The starting design is a 68-residue helical minibinder, modelled against a HutD-family protein from Alphaproteobacteria.

Target sequence: MGHIEVLRAADRVAMPWKNGGGITHEIAIFPADAGMDDFLWRLSMAEVAAPGPFSAFSGIDRILAVLDGTLHLSGDTIGDIFITPQSTPCAFPGDAAVIGQPIGGPVLDLNAMVRTGAYRAEMRHLAPSDHRVGAPSAAFVALGPVRCEADGIVETLDRLDCLLLEDVMTISFTGTANALLVRFLPA

Starting binder sequence: SETLEEILARRIAAFEEIVKQYPDPKAKELLEKLKKASLEDAMEISKEMLKYLQENLYSPKSGDNGAQ

Co-folded model of the target and the binder:
């Protein structure tokens, strides 16, 4: 019933920004053939090297976690906040006017986007243990080397490797590193 | 917990870098207006600038406009 797909960081296509300010790596998109105008949910990582505005995405809700560095966000809705790898992931509307500013060096972030009304996204840190996946579609993002088990399948992941979990009930992992679990919940 | 003055200084610094990299006459005008404003007026001008930059300055197109 469940399906597990290993999404290795080394296999991602780097999408450098034309202005040289950063690089985006798409991890997963749903439906798989969707583009920016019709995806229902999307997960990506970005390297941010310079201050800049976030693009507006009407009808989208976003959650952002910082994986490396310190990101300052300035926005009307969210105010002025610093986000670090230890911070709770930050949710905001996709059409919010927000400026991101890397502080003290480049930032790596994890970005979940969902179509408002079709999906809700949740993002939370996990310590090594047994966990309920809690969503029909989810991504497990390794923050360092871990050994994972789900549906009787064992995988070893390096930092930033992901598992895409579809109809998987539980995931367990061991190792010295934490993970992020991203849930995509039908609304 | 930054003061309003610290918040505005940080926003102005970011806007200056953005406008330097993406020159735009209206963004430059808004930035100049912001730098001259009283503290009371400055936050509203800063919100106008955020909106303007989002609507008129574009993130890189190659596959992910929302990466930032």
């Amino acid at each position: 019933m469940g399906h597990i797909e290993v999404l290795r960081a080394a296999d991602r296509v780097a999408m450098p920004w034309k202005n040289g300010g950063g690089i985006t790596h798409e991890i997963a998109i749903f439906p798989a053939d969707a583009g920016m105008d019709d995806f229902l949910w999307r997960l990506s990582m970005a390297e941010v090297a310079a201050p800049g505005p976030f693009s507006a995405f009407s009808g989208i809700d976003r959650i952002l976690a910082v994986l490396d560095g310190t990101l300052h966000l300035s926005g009307d809705t969210i105010g002025d906040i610093f986000i670090t790898p230890q911070s709770t992931p930050c949710a905001f509307p996709g059409d919010a006017a927000v400026i991101g500013q890397p502080i003290g060096g480049p930032v790596l972030d994890l970005n979940a986007m969902v179509r408002t009304g079709a999906y809700r996204a949740e993002m939370r840190h996990l310590a090594p243990s047994d966990h309920r996946v809690g969503a029909p579609s989810a991504a497990f993002v390794a923050l360092g080397p871990v050994r994972c088990e789900a549906d009787g399948i064992v995988e070893t992941l390096d930092r930033l490797d992901c598992l895409l979990l579809e109809d998987v009930m539980t995931i367990s992992f061991t190792g010295t590193a934490n993970a992020l679990l991203v849930r995509f919940l039908p609304a | 917990s930054e003061t309003l003055e610290e918040i505005l200084a940080r926003r102005i610094a970011a806007f200056e870098e953005i406008v330097k990299q993406y020159p735009d006459p209206k963004a430059k005008e808004l930035l100049e207006k912001l730098k001259k404003a009283s503290l009371e007026d400055a936050m509203e001008i800063s919100k106008e600038m955020l909106k303007y930059l989002q609507e008129n300055l574009y993130s890189p197109k190659s596959g992910d406009n929302g990466a930032q």

The binder rests on its first and third helices. In helix 1, R10 lies against target H72 and F82, R11 forms a salt bridge with target D80, and I18 meets target P51, G52 and I99. Helix 3 covers target S74 to D76 and A97, while Q68, ending the binder's tail, reaches target W17 and F54. Every verdict on binding here is a prediction drawn from a modelled interface, so neither structures nor outcomes are measured.

## Design 1

What happens with A14->F, Q54->F and A67->H? A14 sits against target Q101, Q54 touches target A56 and A97 and hydrogen-bonds to the A96 backbone, and A67 grazes target W17 and T24.

The design is a far poorer predicted binder than the start and has no reliable pose. A phenylalanine may be too bulky at 14 or 54, but there are no trustworthy contacts to check.

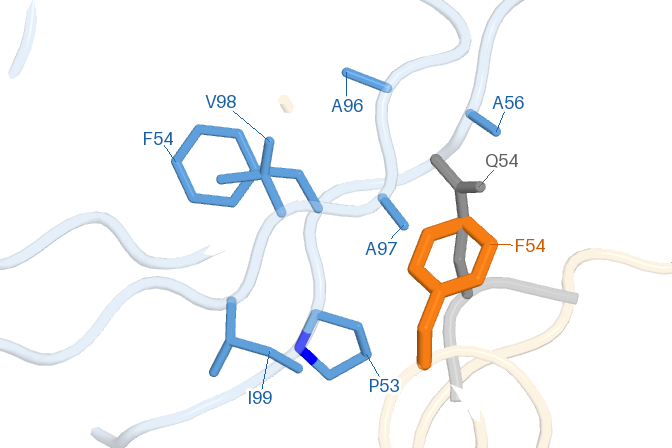
Q54->F is shown near target A56, A96 and A97, with the old side chain gray, the new one orange and target residues blue. These views use one predicted model apiece and draw its polar contacts as dashes; some don't hold up in repeat predictions, and the text doesn't count them.

## Design 2

How do E2->L and D64->Y fare? Both remove an acid from a binder loop: E2 rests on target F82, and D64 only brushes target M36.

Together they are predicted to be strongly deleterious, and the binder cannot be placed with confidence. The modest original contacts do not explain so large a loss.

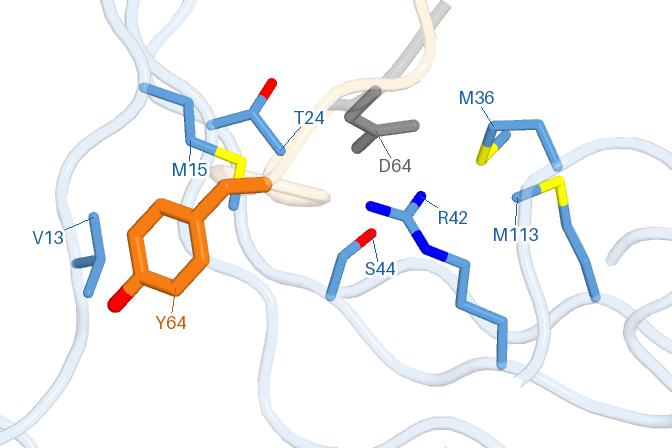
D64->Y is overlaid on the earlier pose near target M15, T24 and M36.

## Design 3

What about I18->V, G63->F and G66->L? I18 fits against target P51, G52 and I99, G63 skims target M36, and G66 has no lasting partner.

This is a much poorer predicted binder, with no dependable pose, so the start remains the running best. Valine may underfill a hydrophobic contact, or losing the glycines may restrict the tail.

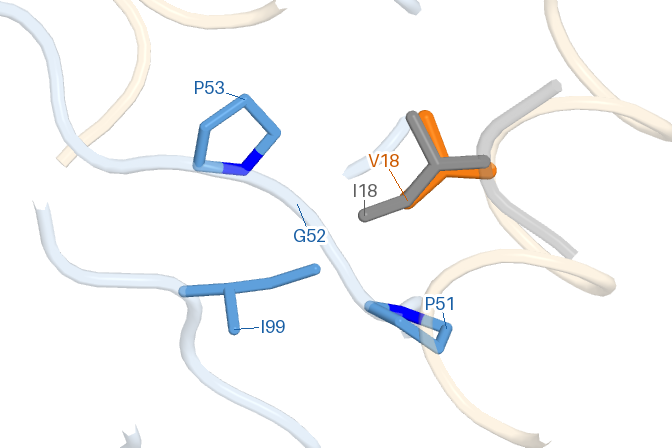
I18->V appears beside target P51, G52 and I99.

## Design 4

What comes of R10->W, E17->V and D64->S? R10 lies on target H72 and F82, E17 touches target P51, and D64 grazes target M36.

The combination is predicted to be deleterious. W10 keeps the arginine's partners, adds target I103 and makes a backbone hydrogen bond to target Q101, while V17 and S64 retain the earlier contacts. Nothing here accounts for the decline, a reminder that added contacts need not improve a design.

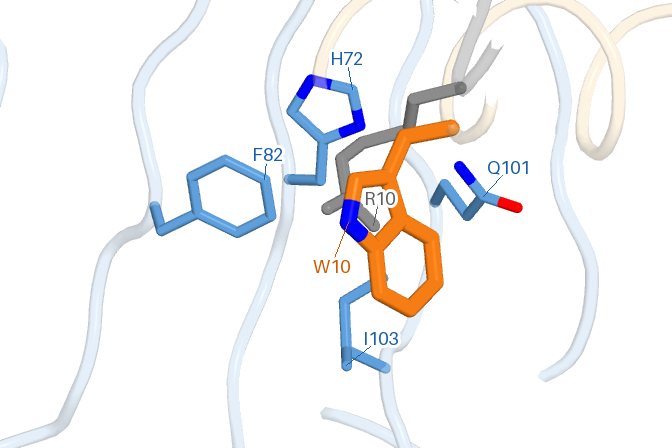
R10->W is shown among target H72, F82, Q101 and I103.

## Design 5

How does the binder respond to R10->F, K51->R and A67->Y? R10 meets target H72 and F82, whereas K51 scarcely reaches target A97 and A67 skims target W17 and T24.

It is a better predicted binder and becomes the running best, carrying all three mutations forward. F10 adds target I103 and a backbone hydrogen bond to target Q101. R51 forms a salt bridge with target D76, and Y67 lies on target F57 while its backbone bonds to target T24. Since W10 makes the same contacts as F10 in a losing design, the salt bridge or tail may contribute, though no mutation is isolated.

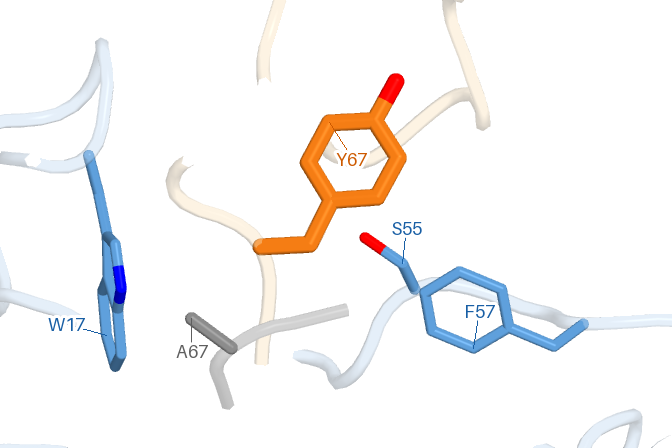
A67->Y is shown near target W17, S55 and F57, with the old binder overlaid on the new pose.

## Design 6

What do L50->Y and P60->K do? L50 covers target S74, G75 and I99 from helix 3, and P60 lightly touches target A56 from the tail.

They give a poorer predicted binder than the running best. Y50 keeps those partners and hydrogen-bonds to target S74, while K60 finds no steady contact. Binder Q54 shifts its hydrogen bond from the backbone of target A96 to that of D95. The ring may nudge helix 3, or removing proline may loosen the tail.

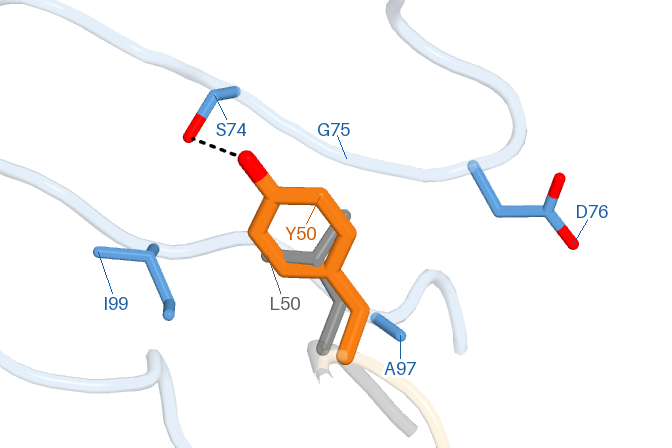
L50->Y appears beside target S74, G75 and I99.

## Design 7

Where do R11->K, L50->I and D64->I lead? In the running best, R11 touches target S74 and pairs with D80, L50 covers target S74, G75 and I99, and D64 meets target K18.

The set is predicted to be neutral and is not kept. K11 preserves the salt bridge and hydrogen-bonds to target S74, I50 adds target A97 and V98, and I64 has no regular partner. The swaps at 11 and 50 conserve charge and hydrophobicity respectively, which probably helps them pass.

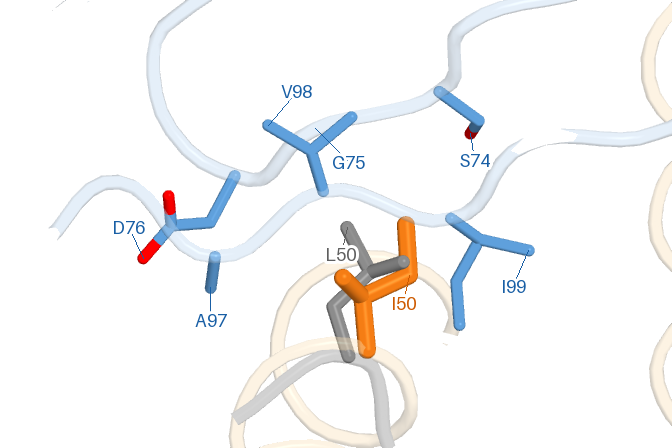
L50->I is shown with target S74, G75, A97, V98 and I99.

## Design 8

What follows from R11->S and G66->Y? R11 reaches target S74 and D80, while G66 just brushes target P16 and W17.

The result is a far poorer predicted binder. Y66 gains packing and a backbone hydrogen bond with target W17, but S11 loses the salt bridge and only grazes target H72 and S74. Serine is probably too short to reach target D80, although the tyrosine could share the blame.

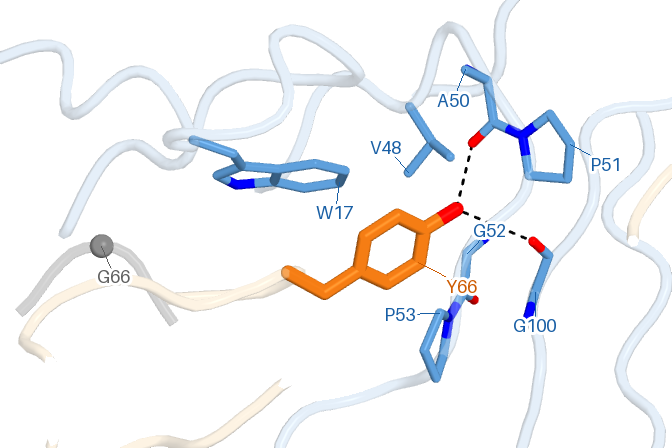
G66->Y is shown near target W17, P51 and P53, with the old binder overlaid on the new pose.

## Design 9

How do R11->K, I18->L and Y67->W turn out? R11 pairs with target D80, I18 sits on target P51, G52 and I99, and Y67 contacts target T24 and F57.

They are predicted to be strongly deleterious. K11 holds the salt bridge, L18 loses target G52, and W67 moves onto target W17, N19, P53 and S55. Because design 7 tolerates K11, suspicion falls on the larger tail ring or on leucine, which branches differently from isoleucine.

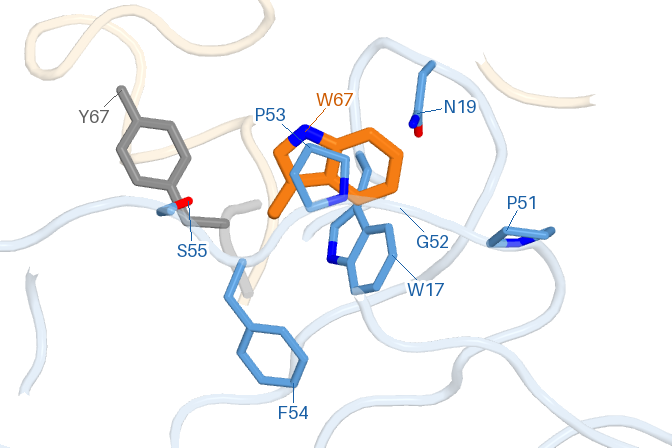
Y67->W appears among target W17, N19, P53 and S55.

## Design 10

What is the effect of L50->R and Q54->V, both in helix 3? L50 lies over target S74, G75 and I99. Q54 touches target A56 and A97 and bonds to the A96 backbone.

The pair is predicted to be beneficial, and both enter the running best. R50 keeps the leucine's partners, adds target A97 and V98, forms a salt bridge with target D76 and hydrogen-bonds to the A97 backbone. V54 settles against target P53 and A97. Arginine plausibly suits this patch because its long stem packs while its charged tip reaches the acid, but the gain could also come from valine's compact nonpolar fit.

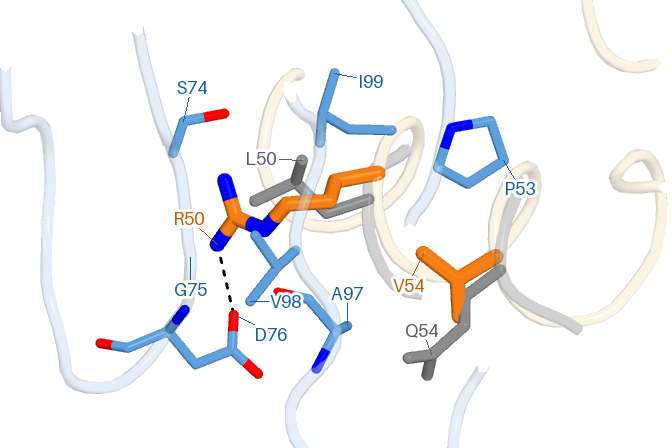
L50->R and Q54->V are shown with target P53, D76, A97 and I99.

## Design 11

What happens with I7->Q and F10->D in helix 1? I7 touches target D80, and F10 now rests on target F82 and I103, with its backbone bonded to target Q101.

This design is a much poorer predicted binder. Q7 still meets target D80, but D10 trades the ring's partners for target H72, and binder A14 loses its bond to target Q101. A short, charged side chain probably suits the hydrophobic patch badly.

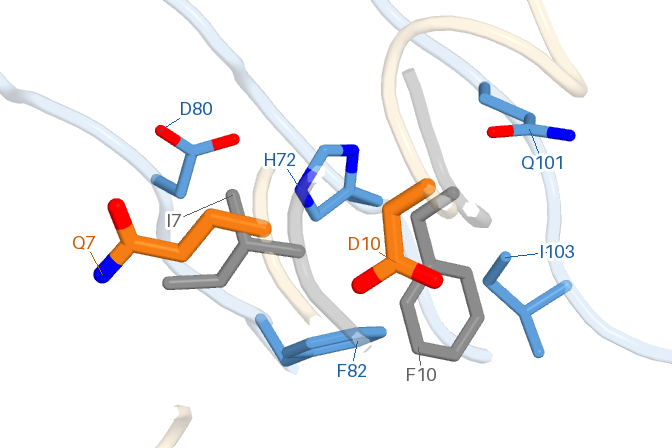
F10->D and I7->Q appear near target H72, D80, F82 and I103.

## Design 12

How does the tail take Y58->Q, D64->K and G66->N? Y58 leans on target P53, D64 now has no consistent partner, and the G66 backbone bonds to target W17 and T24.

The design is a comparable predicted binder, so the running best stands. Q58 touches target S55 and bonds to the A56 backbone, K64 meets target M15 and forms a salt bridge with E26, and N66 merely skims target S55. The new interactions may offset the lost ones.

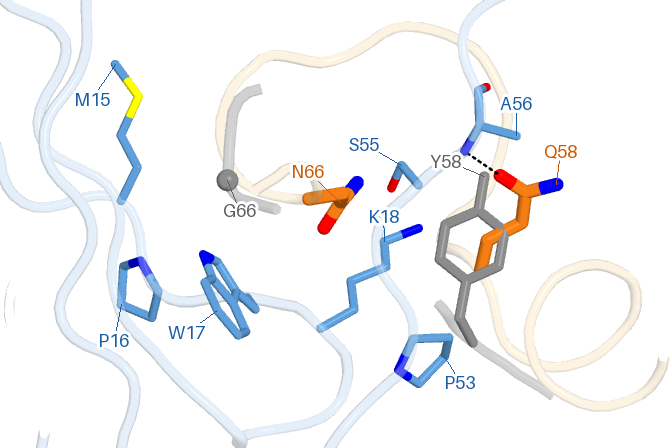
G66->N and Y58->Q are shown near target W17, P53, S55 and A56.

## Design 13

What about R11->H, F15->Y and Y67->K? R11 pairs with target D80, and F15 grazes target I99. Y67 lies among target W17, N19, F54 and S55 and bonds to the P53 backbone.

These mutations are predicted to be neutral and are left behind. H11 touches target S74 and hydrogen-bonds to target D80, Y15 stays peripheral, and K67 makes only glancing contacts. A hydrogen bond can apparently stand in for the salt bridge, and the ring at 67 seems dispensable.

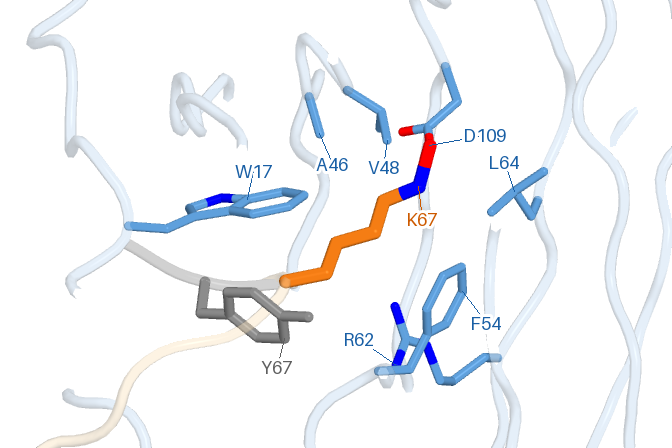
Y67->K is shown with target W17, F54 and R62.

## Design 14

What comes of Y22->H, R50->L and Y67->L? Y22 touches target N19 and bonds to its backbone, R50 spans target S74 to D76 and A97 to I99, and Y67 sits by target W17 and F54.

Predicted binding is about level, and the running best is unchanged. H22 repeats the tyrosine's contacts, and L67 meets target T24 and S55. L50 loses the salt bridge but keeps most of the packing, while binder K47 returns to target D76. This suggests that arginine at 50 is not essential and that V54 may matter in design 10.

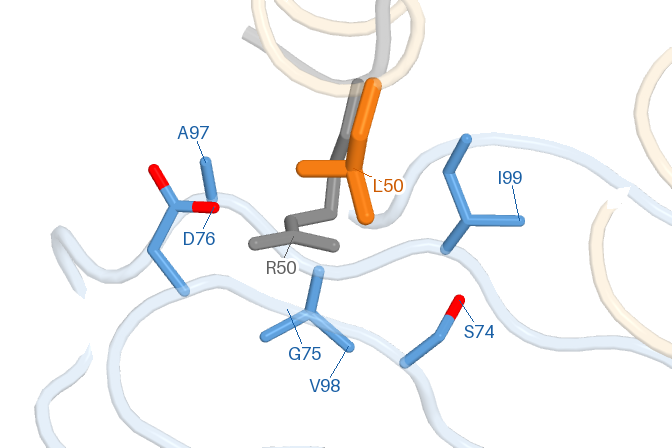
R50->L appears beside target S74, D76, A97 and I99.

## Design 15

How do F10->A, E17->F and N65->I fare? F10 covers target F82 and I103, E17 touches target P51, and N65 hardly reaches target M36.

They make a poorer predicted binder. A10 retains only the backbone bond to target Q101, although F17 adds target A50 and I65 rests on M36. Uncovering the hydrophobic patch probably costs more than these additions return.

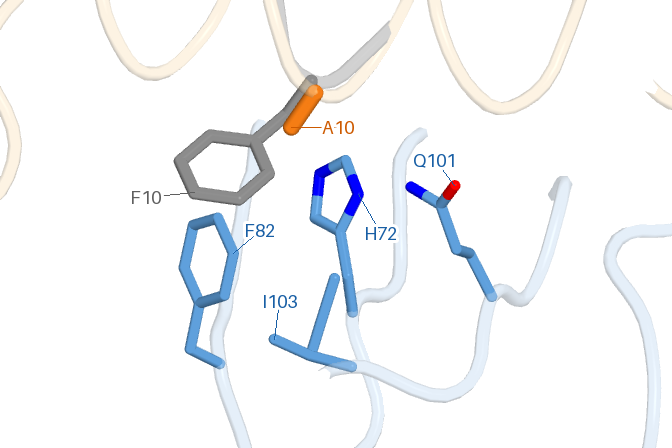
F10->A is shown with target F82, Q101 and I103.

## Design 16

What do Y58->Q and Q68->N do? Y58 touches target P53. Q68 nestles against target W17, A46 and F54 and hydrogen-bonds with target S55, R62 and D109.

The pair is predicted to be neutral and is not adopted. Q58 moves to target S55, and N68 keeps everything except the bond to target R62. The shorter amide seems able to do much the same job.

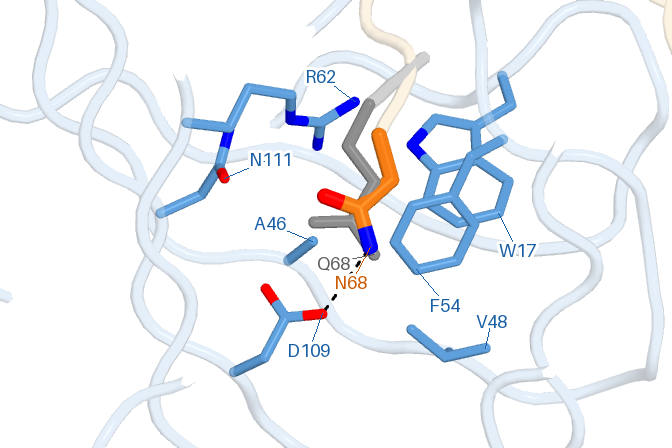
Q68->N appears among target W17, F54, R62 and D109.

## Design 17

Where do E2->K, A14->R and Y22->S lead? E2 lies on target F82, A14 sits against target P51 and Q101 with a backbone bond to the latter, and Y22 holds target N19.

The set is predicted to be highly deleterious, and no convincing pose emerges. Crowding at 14 would fit design 1, but the charge reversal at 2 or the lost ring at 22 could also matter.

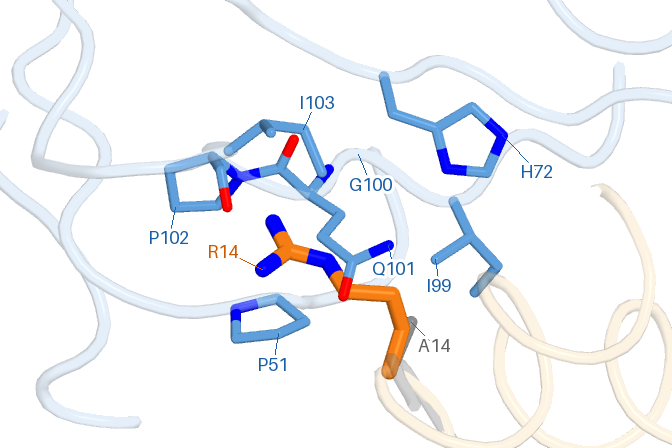
A14->R is overlaid on the earlier pose near target P51, I99 and Q101.

## Design 18

What follows from F10->M, A14->M and S59->Y? F10 rests on target F82 and I103, A14 meets target P51 and Q101, and S59 has no stable contact.

This is a far poorer predicted binder than the running best. M10 keeps only target F82, M14 lies on target I99 and Q101, and Y59 stays unengaged. Positions 10 and 14 both lose their backbone bonds to target Q101, perhaps because a longer side chain at 14 holds the helix away.

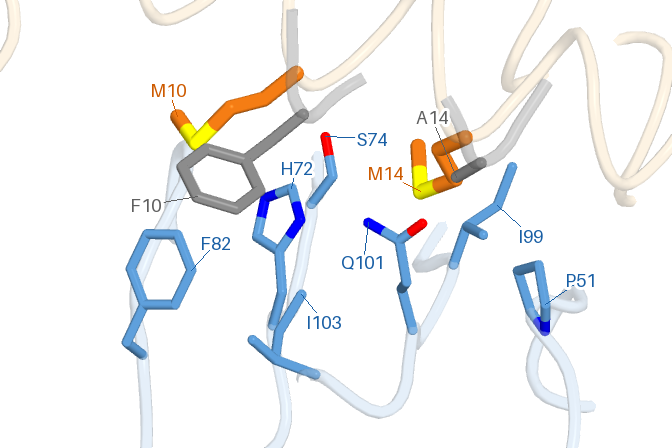
A14->M and F10->M are shown near target P51, F82, I99 and Q101.

## What the predictions favor

Design 10 is the overall best, carrying R10->F, L50->R, K51->R, Q54->V and A67->Y. It is a far better predicted binder than the start, with a confidently modelled interface.

Final binder sequence: SETLEEILAFRIAAFEEIVKQYPDPKAKELLEKLKKASLEDAMEISKEMRRYLVENLYSPKSGDNGYQ

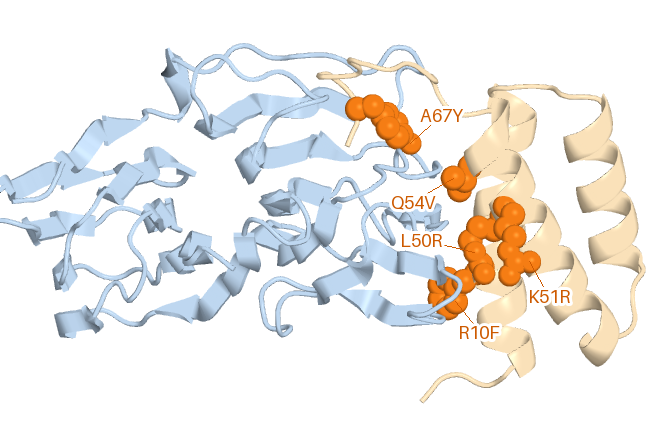
The final complex shows the target in pale blue and the binder in pale orange, with side chains that differ from the start as orange spheres.

So what does this target want from a binder? Because the mutations come in groups, each preference is an inference. In helix 1, the predictions favor phenylalanine at 10 against target F82 and I103, and a hydrogen-bond donor at 11 long enough to reach target D80. They also favor alanine at 14 beside target Q101, and isoleucine at 18 against target P51, G52 and I99.

In helix 3, they favor arginine or an aliphatic side chain at 50, arginine at 51 to pair with target D76, and compact valine at 54. The tail tolerates more variety, with either glutamine or asparagine at 68 fitting by target W17 and F54.

The predictions argue against bulk at 14, small or acidic residues at 10, serine at 11, reshaping 18 and, more tentatively, aromatic rings at 50 or 54.